Mutating a helical minibinder against CtsR

The binder covers a patch near the N-terminus of the transcriptional regulator CtsR, made of a short loop, the helix after it and the end of a second helical stretch. Hydrophobic side chains sit there beside polar and charged ones. All structures and outcomes here are computed, so the predicted effects on binding may be mistaken.

Target sequence: MGDVMHNMSDIIEQYLKQLLEEATDDVVEIKRAHIAEKFDCAPSQLNYVIKTRFTNEHGYQIESKRGGGGYIRITKIESNDKSAFLNHLKKLTGKQVSQQDAERIIAGLYDNELITLREKKLIMSAIHRDTLMMEVPYRDYIRANILQNVLAIIQYN

Starting binder, 63 residues in three helices: EDDRLSFIRFLISYYLRNRDSMSPEEQEEFIEMIRSQMERHFDGDGSPEEFYRLLREFFRAAR

Here is the predicted structure of the unmutated complex.
């Protein structure tokens, strides 16, 4: 069992969380070099903190490829904010989605009590490869379209 | 100025909330980090009055 020492990773985590709390739209864009300079730490330590402490499971979304300038966009999706969580799942779904990724998204809806077990089973059946009976990539496009519409119905009902 | 001062205030607040669960070595390292940030701010034309106020709060709490 690890001890309860306050290491640099814990401090970095709390700082980034405070920035998100102060942000009006729950979005923070940071430049990795700027944060690493503030903490006098290796960029790899910052990357590790982001990868392990700011996960989709904890309600965060990370985007890191804008322009290659070494910045990271962190978006907080509050677990008790239905609209924000559903918007996150819509982004994960995108315009194409595999059956495996769709099943993870549907499980997330169930685990967050946004759909019942019966609804989960029905949606899983509707987006299954055996139901859609189409070739890739069309199957993944249709699956995404179905799931996007399901997510929209859940958001407004 | 506002960015570094804001970061220093975060560090002080973090220390005050968490010092009882820090080892003496962790406390020492954290205090040095705060001191270093204050020195950078002061060299960058930070207000000496604000700096001394933060220092007094910090040392009173670090007692």
């Amino acid at each position: 069992m690890g001890d309860v020492m306050h290491n640099m990773s814990d401090i970095i985590e709390q700082y980034l969380k405070q920035l998100l709390e102060e942000a009006t739209d729950d979005v923070v864009e940071i430049k990795r070099a700027h944060i690493a300079e503030k903490f006098d730490c290796a960029p790899s330590q910052l990357n590790y903190v982001i990868k392990t402490r700011f996960t989709n499971e904890h309600g965060y979304q990370i985007e890191s490829k804008r322009g290659g300038g070494g910045y990271i966009r962190i978006t907080k999706i509050e677990s008790n904010d239905k609209s924000a969580f559903l918007n996150h799942l819509k982004k994960l779904t995108g315009k194409q989605v595999s059956q495996q990724d769709a099943e993870r998204i549907i499980a997330g809806l169930y685990d967050n009590e946004l759909i019942t077990l019966r609804e989960k089973k029905l949606i899983m059946s509707a987006i299954h490869r055996d139901t859609l009976m189409m070739e890739v990539p069309y199957r993944d496009y249709i699956r995404a379209n179905i799931l996007q519409n399901v997510l929209a119905i859940i958001q407004y009902n | 100025e506002d960015d570094r001062l804001s970061f220093i205030r975060f560090l002080i607040s973090y220390y005050l909330r968490n010092r009882d669960s820090m080892s003496p070595e962790e406390q020492e390292e954290f205090i040095e980090m705060i001191r270093s940030q204050m020195e950078r701010h002061f060299d960058g034309d930070g207000s000496p009055e604000e700096f001394y106020r933060l220092l007094r709060e910090f040392f009173r709490a670090a007692r």

On the binder's first helix, D3 forms a salt bridge with target K38, F7 rests on target Y15, K38 and F39, and F10 and Y14 cover target I11 and Q14. The second helix runs from target M5 and H6 to target E37 and K38. All mutations are in the binder, and each mutant is compared with the baseline, the best design so far.

The first mutant changes D to K at position 3 and E to L at position 26, and it ranks far worse. No reliable pose emerges. Lysine puts a positive charge where D3 paired with target K38, and leucine replaces a glutamate that touched target M5 and hydrogen bonded to the H6 backbone. Either could be responsible, and the baseline stays.

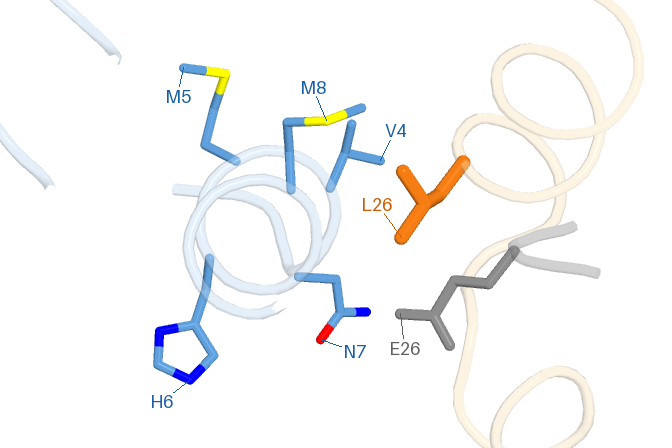
E to L at position 26 near target M5, H6 and N7, with the old side chain gray, the new one orange and target residues blue. Each close-up shows one of several predicted models, with close polar atoms joined by dashes; the text counts only contacts that most of the models share.

With G to E at position 46 and A to E at position 62, the prediction is essentially unchanged. Neither the loop site nor the third-helix site holds a contact with CtsR before or after, which probably explains the tolerance. Neither mutation is kept.

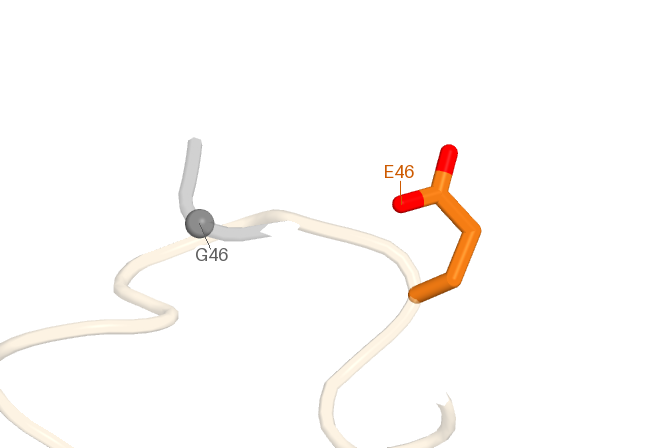
G to E at position 46, with the old binder laid onto the new pose and no target residue close enough to draw.

Changing F to M at position 10 and N to L at position 18 makes predicted affinity fall sharply, and the placement becomes uncertain. F10 lay against target I11, Q14 and Y15, while N18 touched target H6. Flexible methionine may be a poor substitute for a flat ring, though the pair hides each mutation's share.

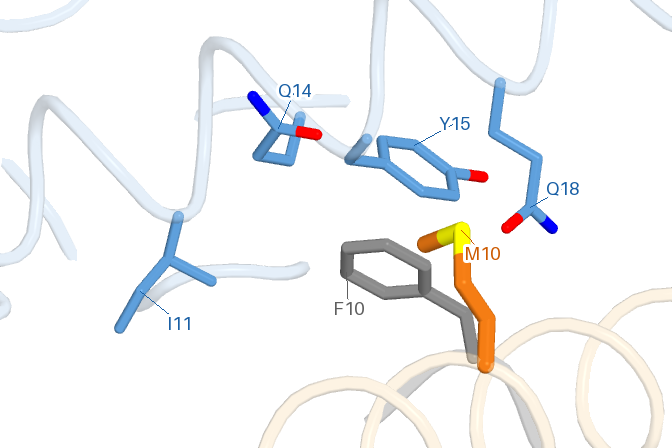
F to M at position 10, overlaid on the earlier pose beside target I11, Q14 and Y15.

Next come Y to S at position 14 and M to D at position 22, which come out far behind in the prediction. There is no dependable pose. Serine is probably too short to cover target I11 and Q14 or hydrogen bond to H6 as Y14 did, and aspartate adds charge where binder M22 leaned on that histidine.

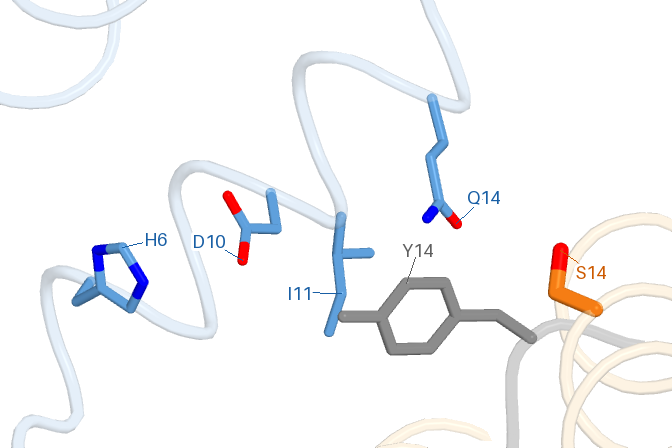
Y to S at position 14 beside target H6, I11 and Q14.

For F to L at position 7 with Y to W at position 14, the modelled interaction gets much weaker. Leucine offers less surface to target Y15, K38 and F39, and tryptophan is bulkier than the tyrosine on target I11 and Q14. With no trustworthy pose, I can only infer that shape matters as well as hydrophobicity.

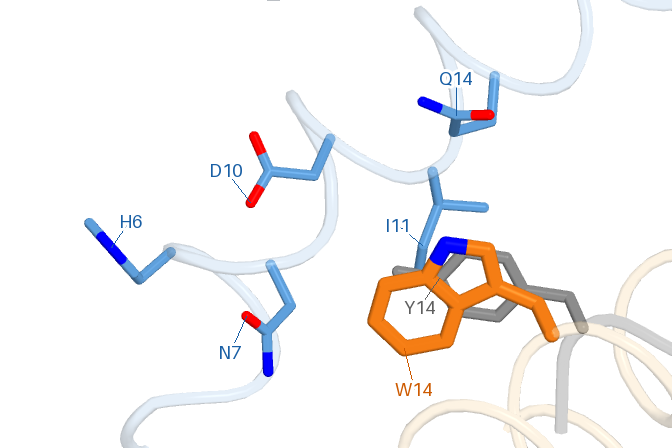
Y to W at position 14 among target H6, D10, I11 and Q14.

A mutant with L to A at position 16 and M to Y at position 33 ranks better. Position 16 stays out of contact. Binder M33 only grazed target M8, whereas Y33 packs against M5 and M8 and hydrogen bonds to the F39 backbone. Its ring and hydroxyl make it the likelier contributor, though it is not tested alone.

The pose also shifts. Binder E29 and F30 reach target M5, and binder R40 bonds to the target K38 backbone, while binder Y14, N18 and S21 let go of target H6. This becomes the baseline.

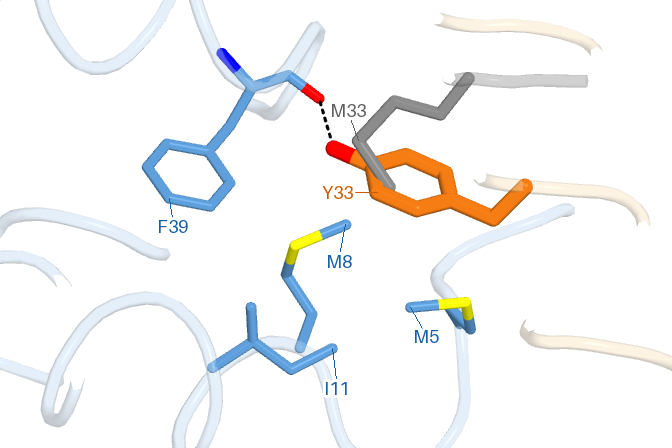
M to Y at position 33 with target M5, M8, I11 and F39.

Predicted affinity falls steeply with D to I at position 3 and Q to D at position 37. The complex has no settled pose. Isoleucine cannot form the salt bridge to target K38. Binder Q37 only brushed target K38, F39 and D40, but an aspartate there might be repelled by D40.

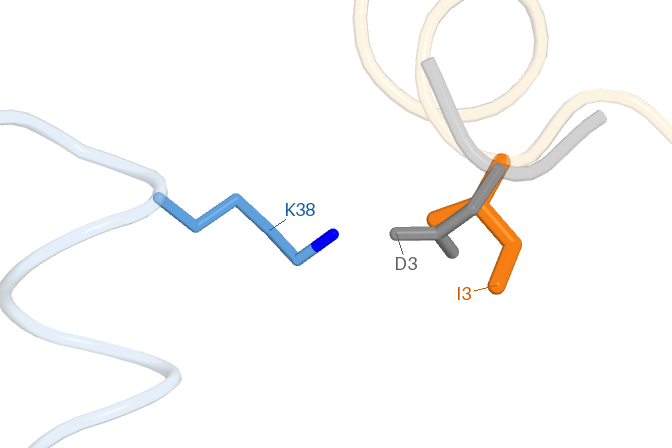
D to I at position 3, overlaid on the earlier pose next to target K38.

The combination of R to K at position 19 and F to L at position 30 comes out ahead in the prediction. Position 19 has no lasting contact either way. Leucine keeps the phenylalanine's contact with target M5 but loses I11, and binder E29 gains a hydrogen bond to target H6. The smaller side chain may help the second helix settle against the loop. Both mutations join the baseline.

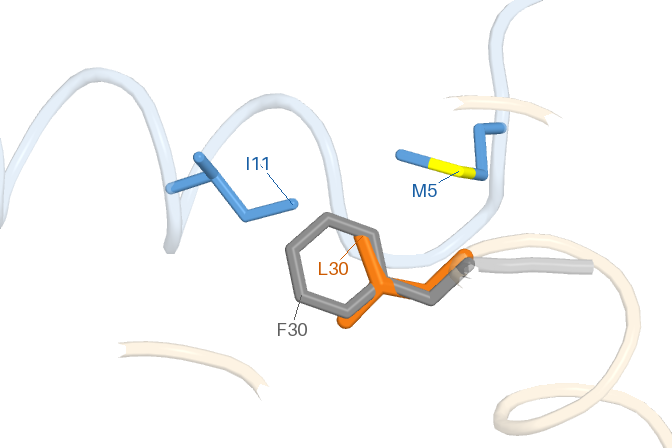
F to L at position 30 beside target M5 and I11.

Changing S to A at position 21 and Y to R at position 52 leaves the ranking about level. Binder S21 has already left target H6, and neither position engages CtsR before or after, so there is little to gain or lose. The baseline is unchanged.

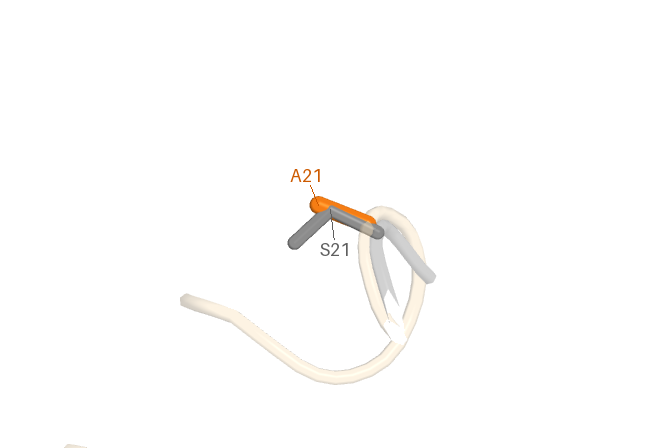
S to A at position 21, with no target residue near enough to show.

With F to K at position 10 and R to E at position 40, the design ranks much worse and has no convincing pose. Lysine brings charge to the ring's seat on target I11, Q14 and Y15. Binder R40 donated hydrogen bonds to the backbone of target E37 and K38 and lay against D40. Glutamate cannot donate those bonds and would face an acidic patch.

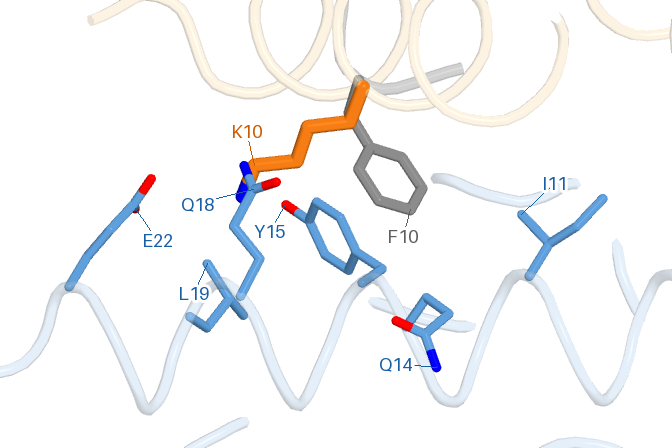
F to K at position 10, overlaid on the earlier pose near target I11, Q14, Y15 and Q18.

After E to D at position 25 and Y to R at position 33, the modelled interaction gets weaker. Position 25 loses a marginal touch on target H6. Arginine keeps the hydrogen bond to the target F39 backbone but gives up M5 and M8, suggesting that tyrosine's packing matters beyond that bond. The pose shifts, with binder Y14, N18 and S21 returning to target H6 and binder E29 leaving the loop.

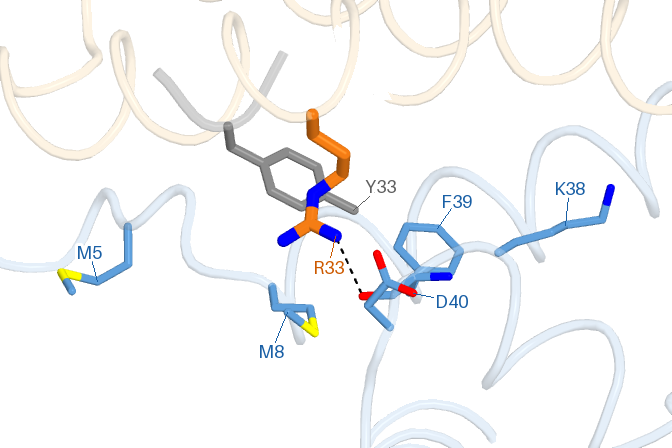
Y to R at position 33 among target M5, M8 and F39.

Another mutant carries D to E at position 3, E to R at position 29 and E to Q at position 39, and its predicted affinity falls a long way. Despite keeping its charge, binder E3 scarcely reaches target K38, so length may matter. R29 only skims target V4 and H6, losing the glutamate's hydrogen bonds to H6 and contact with M5. Position 39 remains out of contact. Binder Y33 also loses target M8, and binder R40 its backbone bonds.

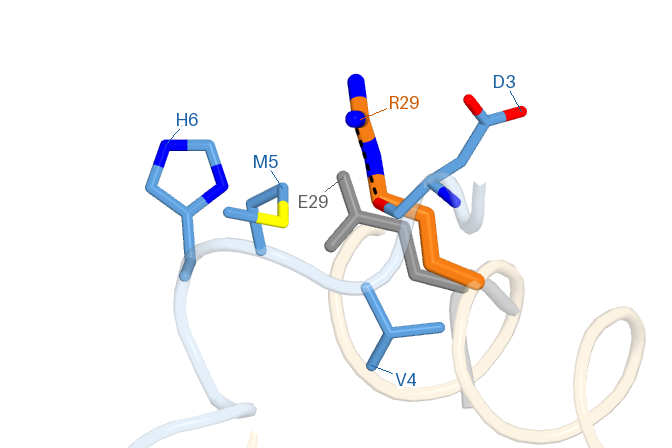
E to R at position 29 alongside target V4, M5 and H6.

Together, D to F at position 3, F to Y at position 7 and E to Q at position 26 rank far worse. Binder F3 trades the salt bridge for packing on target Y15, K38 and F39, while Y7 loses K38 and Q26 loosens from target H6. Binder S6 gains a hydrogen bond to target Y15, and binder R40 swaps its backbone bonds for a salt bridge with target D40. These new contacts apparently fail to repay the losses.

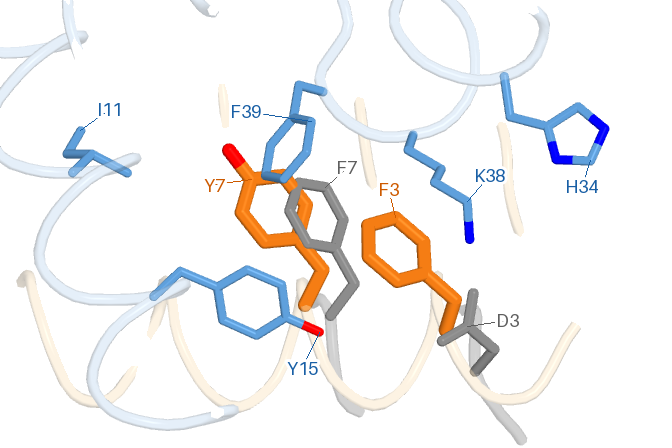
F to Y at position 7 and D to F at position 3 with target Y15, K38 and F39.

The set of F to L at position 7, F to K at position 10 and E to K at position 29 finishes far behind in the prediction, without a credible pose. Both rings flanking target Y15 are gone, and the charge that faced target H6 is reversed. Any of these could be enough.

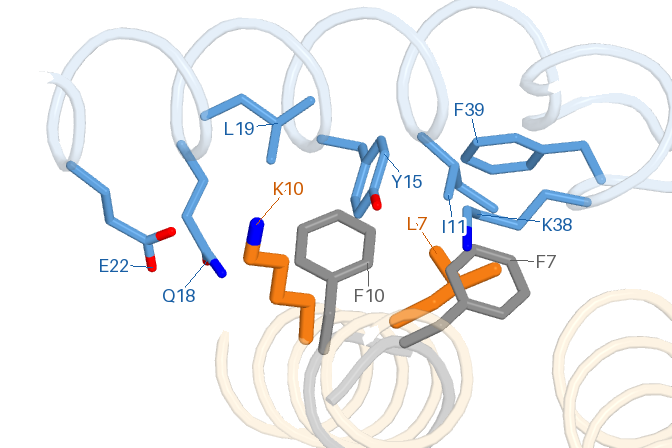
F to K at position 10 and F to L at position 7, overlaid on the earlier pose near target I11, Y15 and F39.

Swapping E to Y at position 29 and R to H at position 40 makes the modelled interaction far weaker. Y29 packs on target V4 and M8 instead of bonding to H6, and the shorter H40 holds no contact at all. Binder Y33 leaves target M5 and M8 and gains a bond to the K38 backbone, while binder L30 moves from target M5 to I11. The second helix seems to have lost useful polar anchors at both ends.

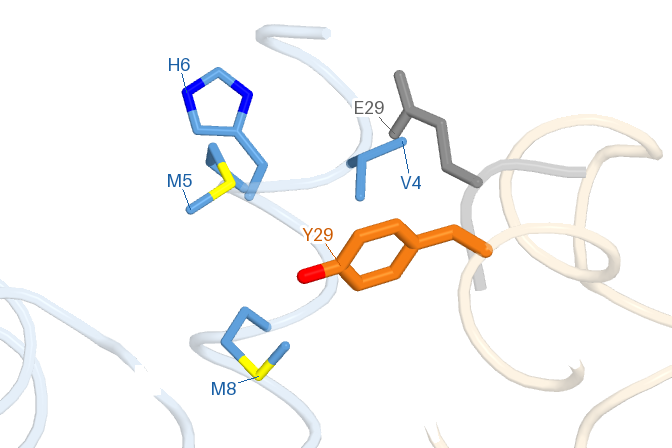
E to Y at position 29 near target V4, M5, H6 and M8.

With L to I at position 11 and Y to I at position 14, predicted affinity drops heavily and the pose is unresolved. Binder L11 hardly met target I11, but Y14 covered both it and Q14. Isoleucine lacks that broad ring, and its branching near the backbone suits a helix less well than leucine does.

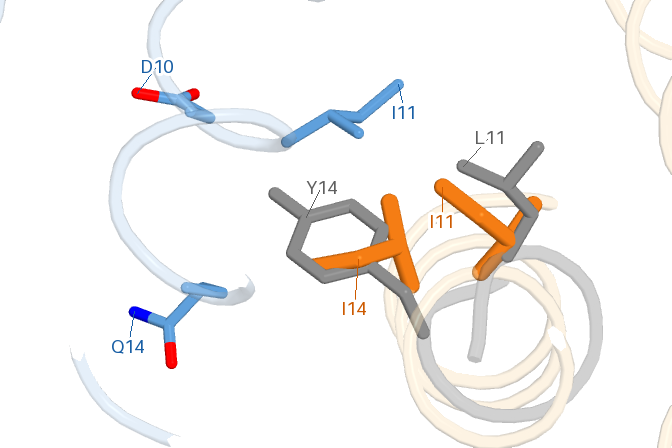
Y to I at position 14 and L to I at position 11 beside target D10, I11 and Q14.

A mutant combining F to Q at position 7, F to N at position 10 and E to H at position 25 ranks far worse. It cannot be placed with confidence. Binder E25 was only at the fringe of target H6, so I suspect the polar amides, which poorly replace rings against target I11, Y15 and F39.

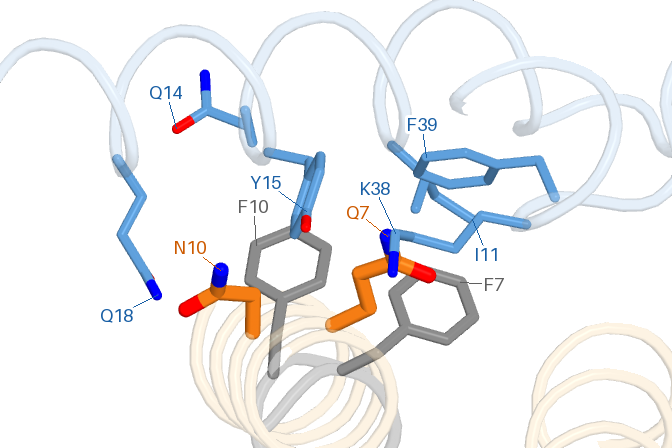
F to N at position 10 and F to Q at position 7, overlaid on the earlier pose by target I11, Y15 and F39.

For Y to R at position 14, E to K at position 26 and Y to K at position 33, the modelled interaction weakens greatly. Again no firm pose appears. Flexible cations replace the tyrosines on target I11 and on M5 and M8, and the charge beside target H6 flips. The nonpolar partners probably dislike this exchange.

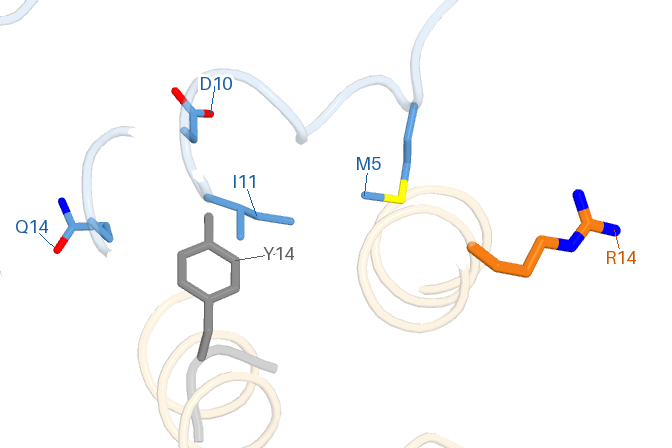
Y to R at position 14, overlaid on the earlier pose near target D10, I11 and Q14.

Predicted affinity rises with S to R at position 36, M to A at position 38 and F to E at position 59. None of these positions holds a target contact before or after, so their contacts do not explain the gain. An effect on the binder's own fold is possible. All three are kept.

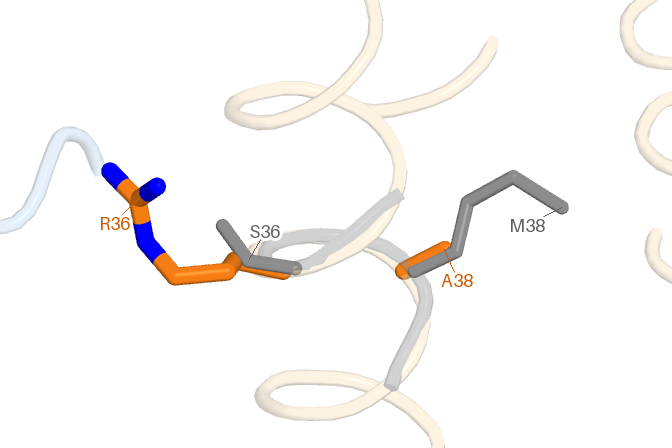
S to R at position 36 and M to A at position 38, with no target residue within drawing range.

That mutant is the best design overall. It ranks far better than the start and has a confidently predicted interface, where binder H41 also touches target K38 and bonds to its backbone. It carries A16, K19, L30, Y33, R36, A38 and E59.

Final sequence: EDDRLSFIRFLISYYARNKDSMSPEEQEELIEYIRRQAERHFDGDGSPEEFYRLLREFERAAR

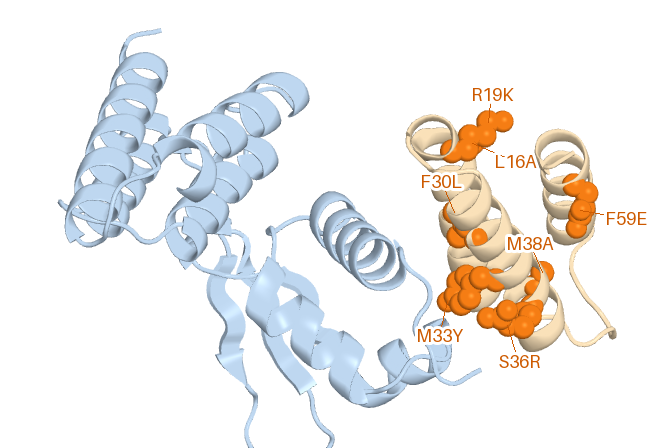
The final complex, with the target pale blue, the binder pale orange and side chains that differ from the start as orange spheres.

The predictions favor an aromatic face over target I11, Q14, Y15 and F39, supplied by binder F7, F10 and Y14. They also favor tyrosine at position 33, which covers target M5 and M8 while bonding to the F39 backbone, and they accept the smaller leucine at position 30. Around that core, they prefer a short acid at position 3 for target K38, glutamates at 26 and 29 by target H6, and arginine at 40 for the backbone of target E37 and K38.

Since the mutations always come in groups, these preferences are inferences. On this evidence, avoid shrinking, enlarging or charging the first helix's rings, reversing the edge charges, or trading polar anchors for extra hydrophobic bulk. Positions away from the target look the most tolerant, and changing them can still improve the prediction.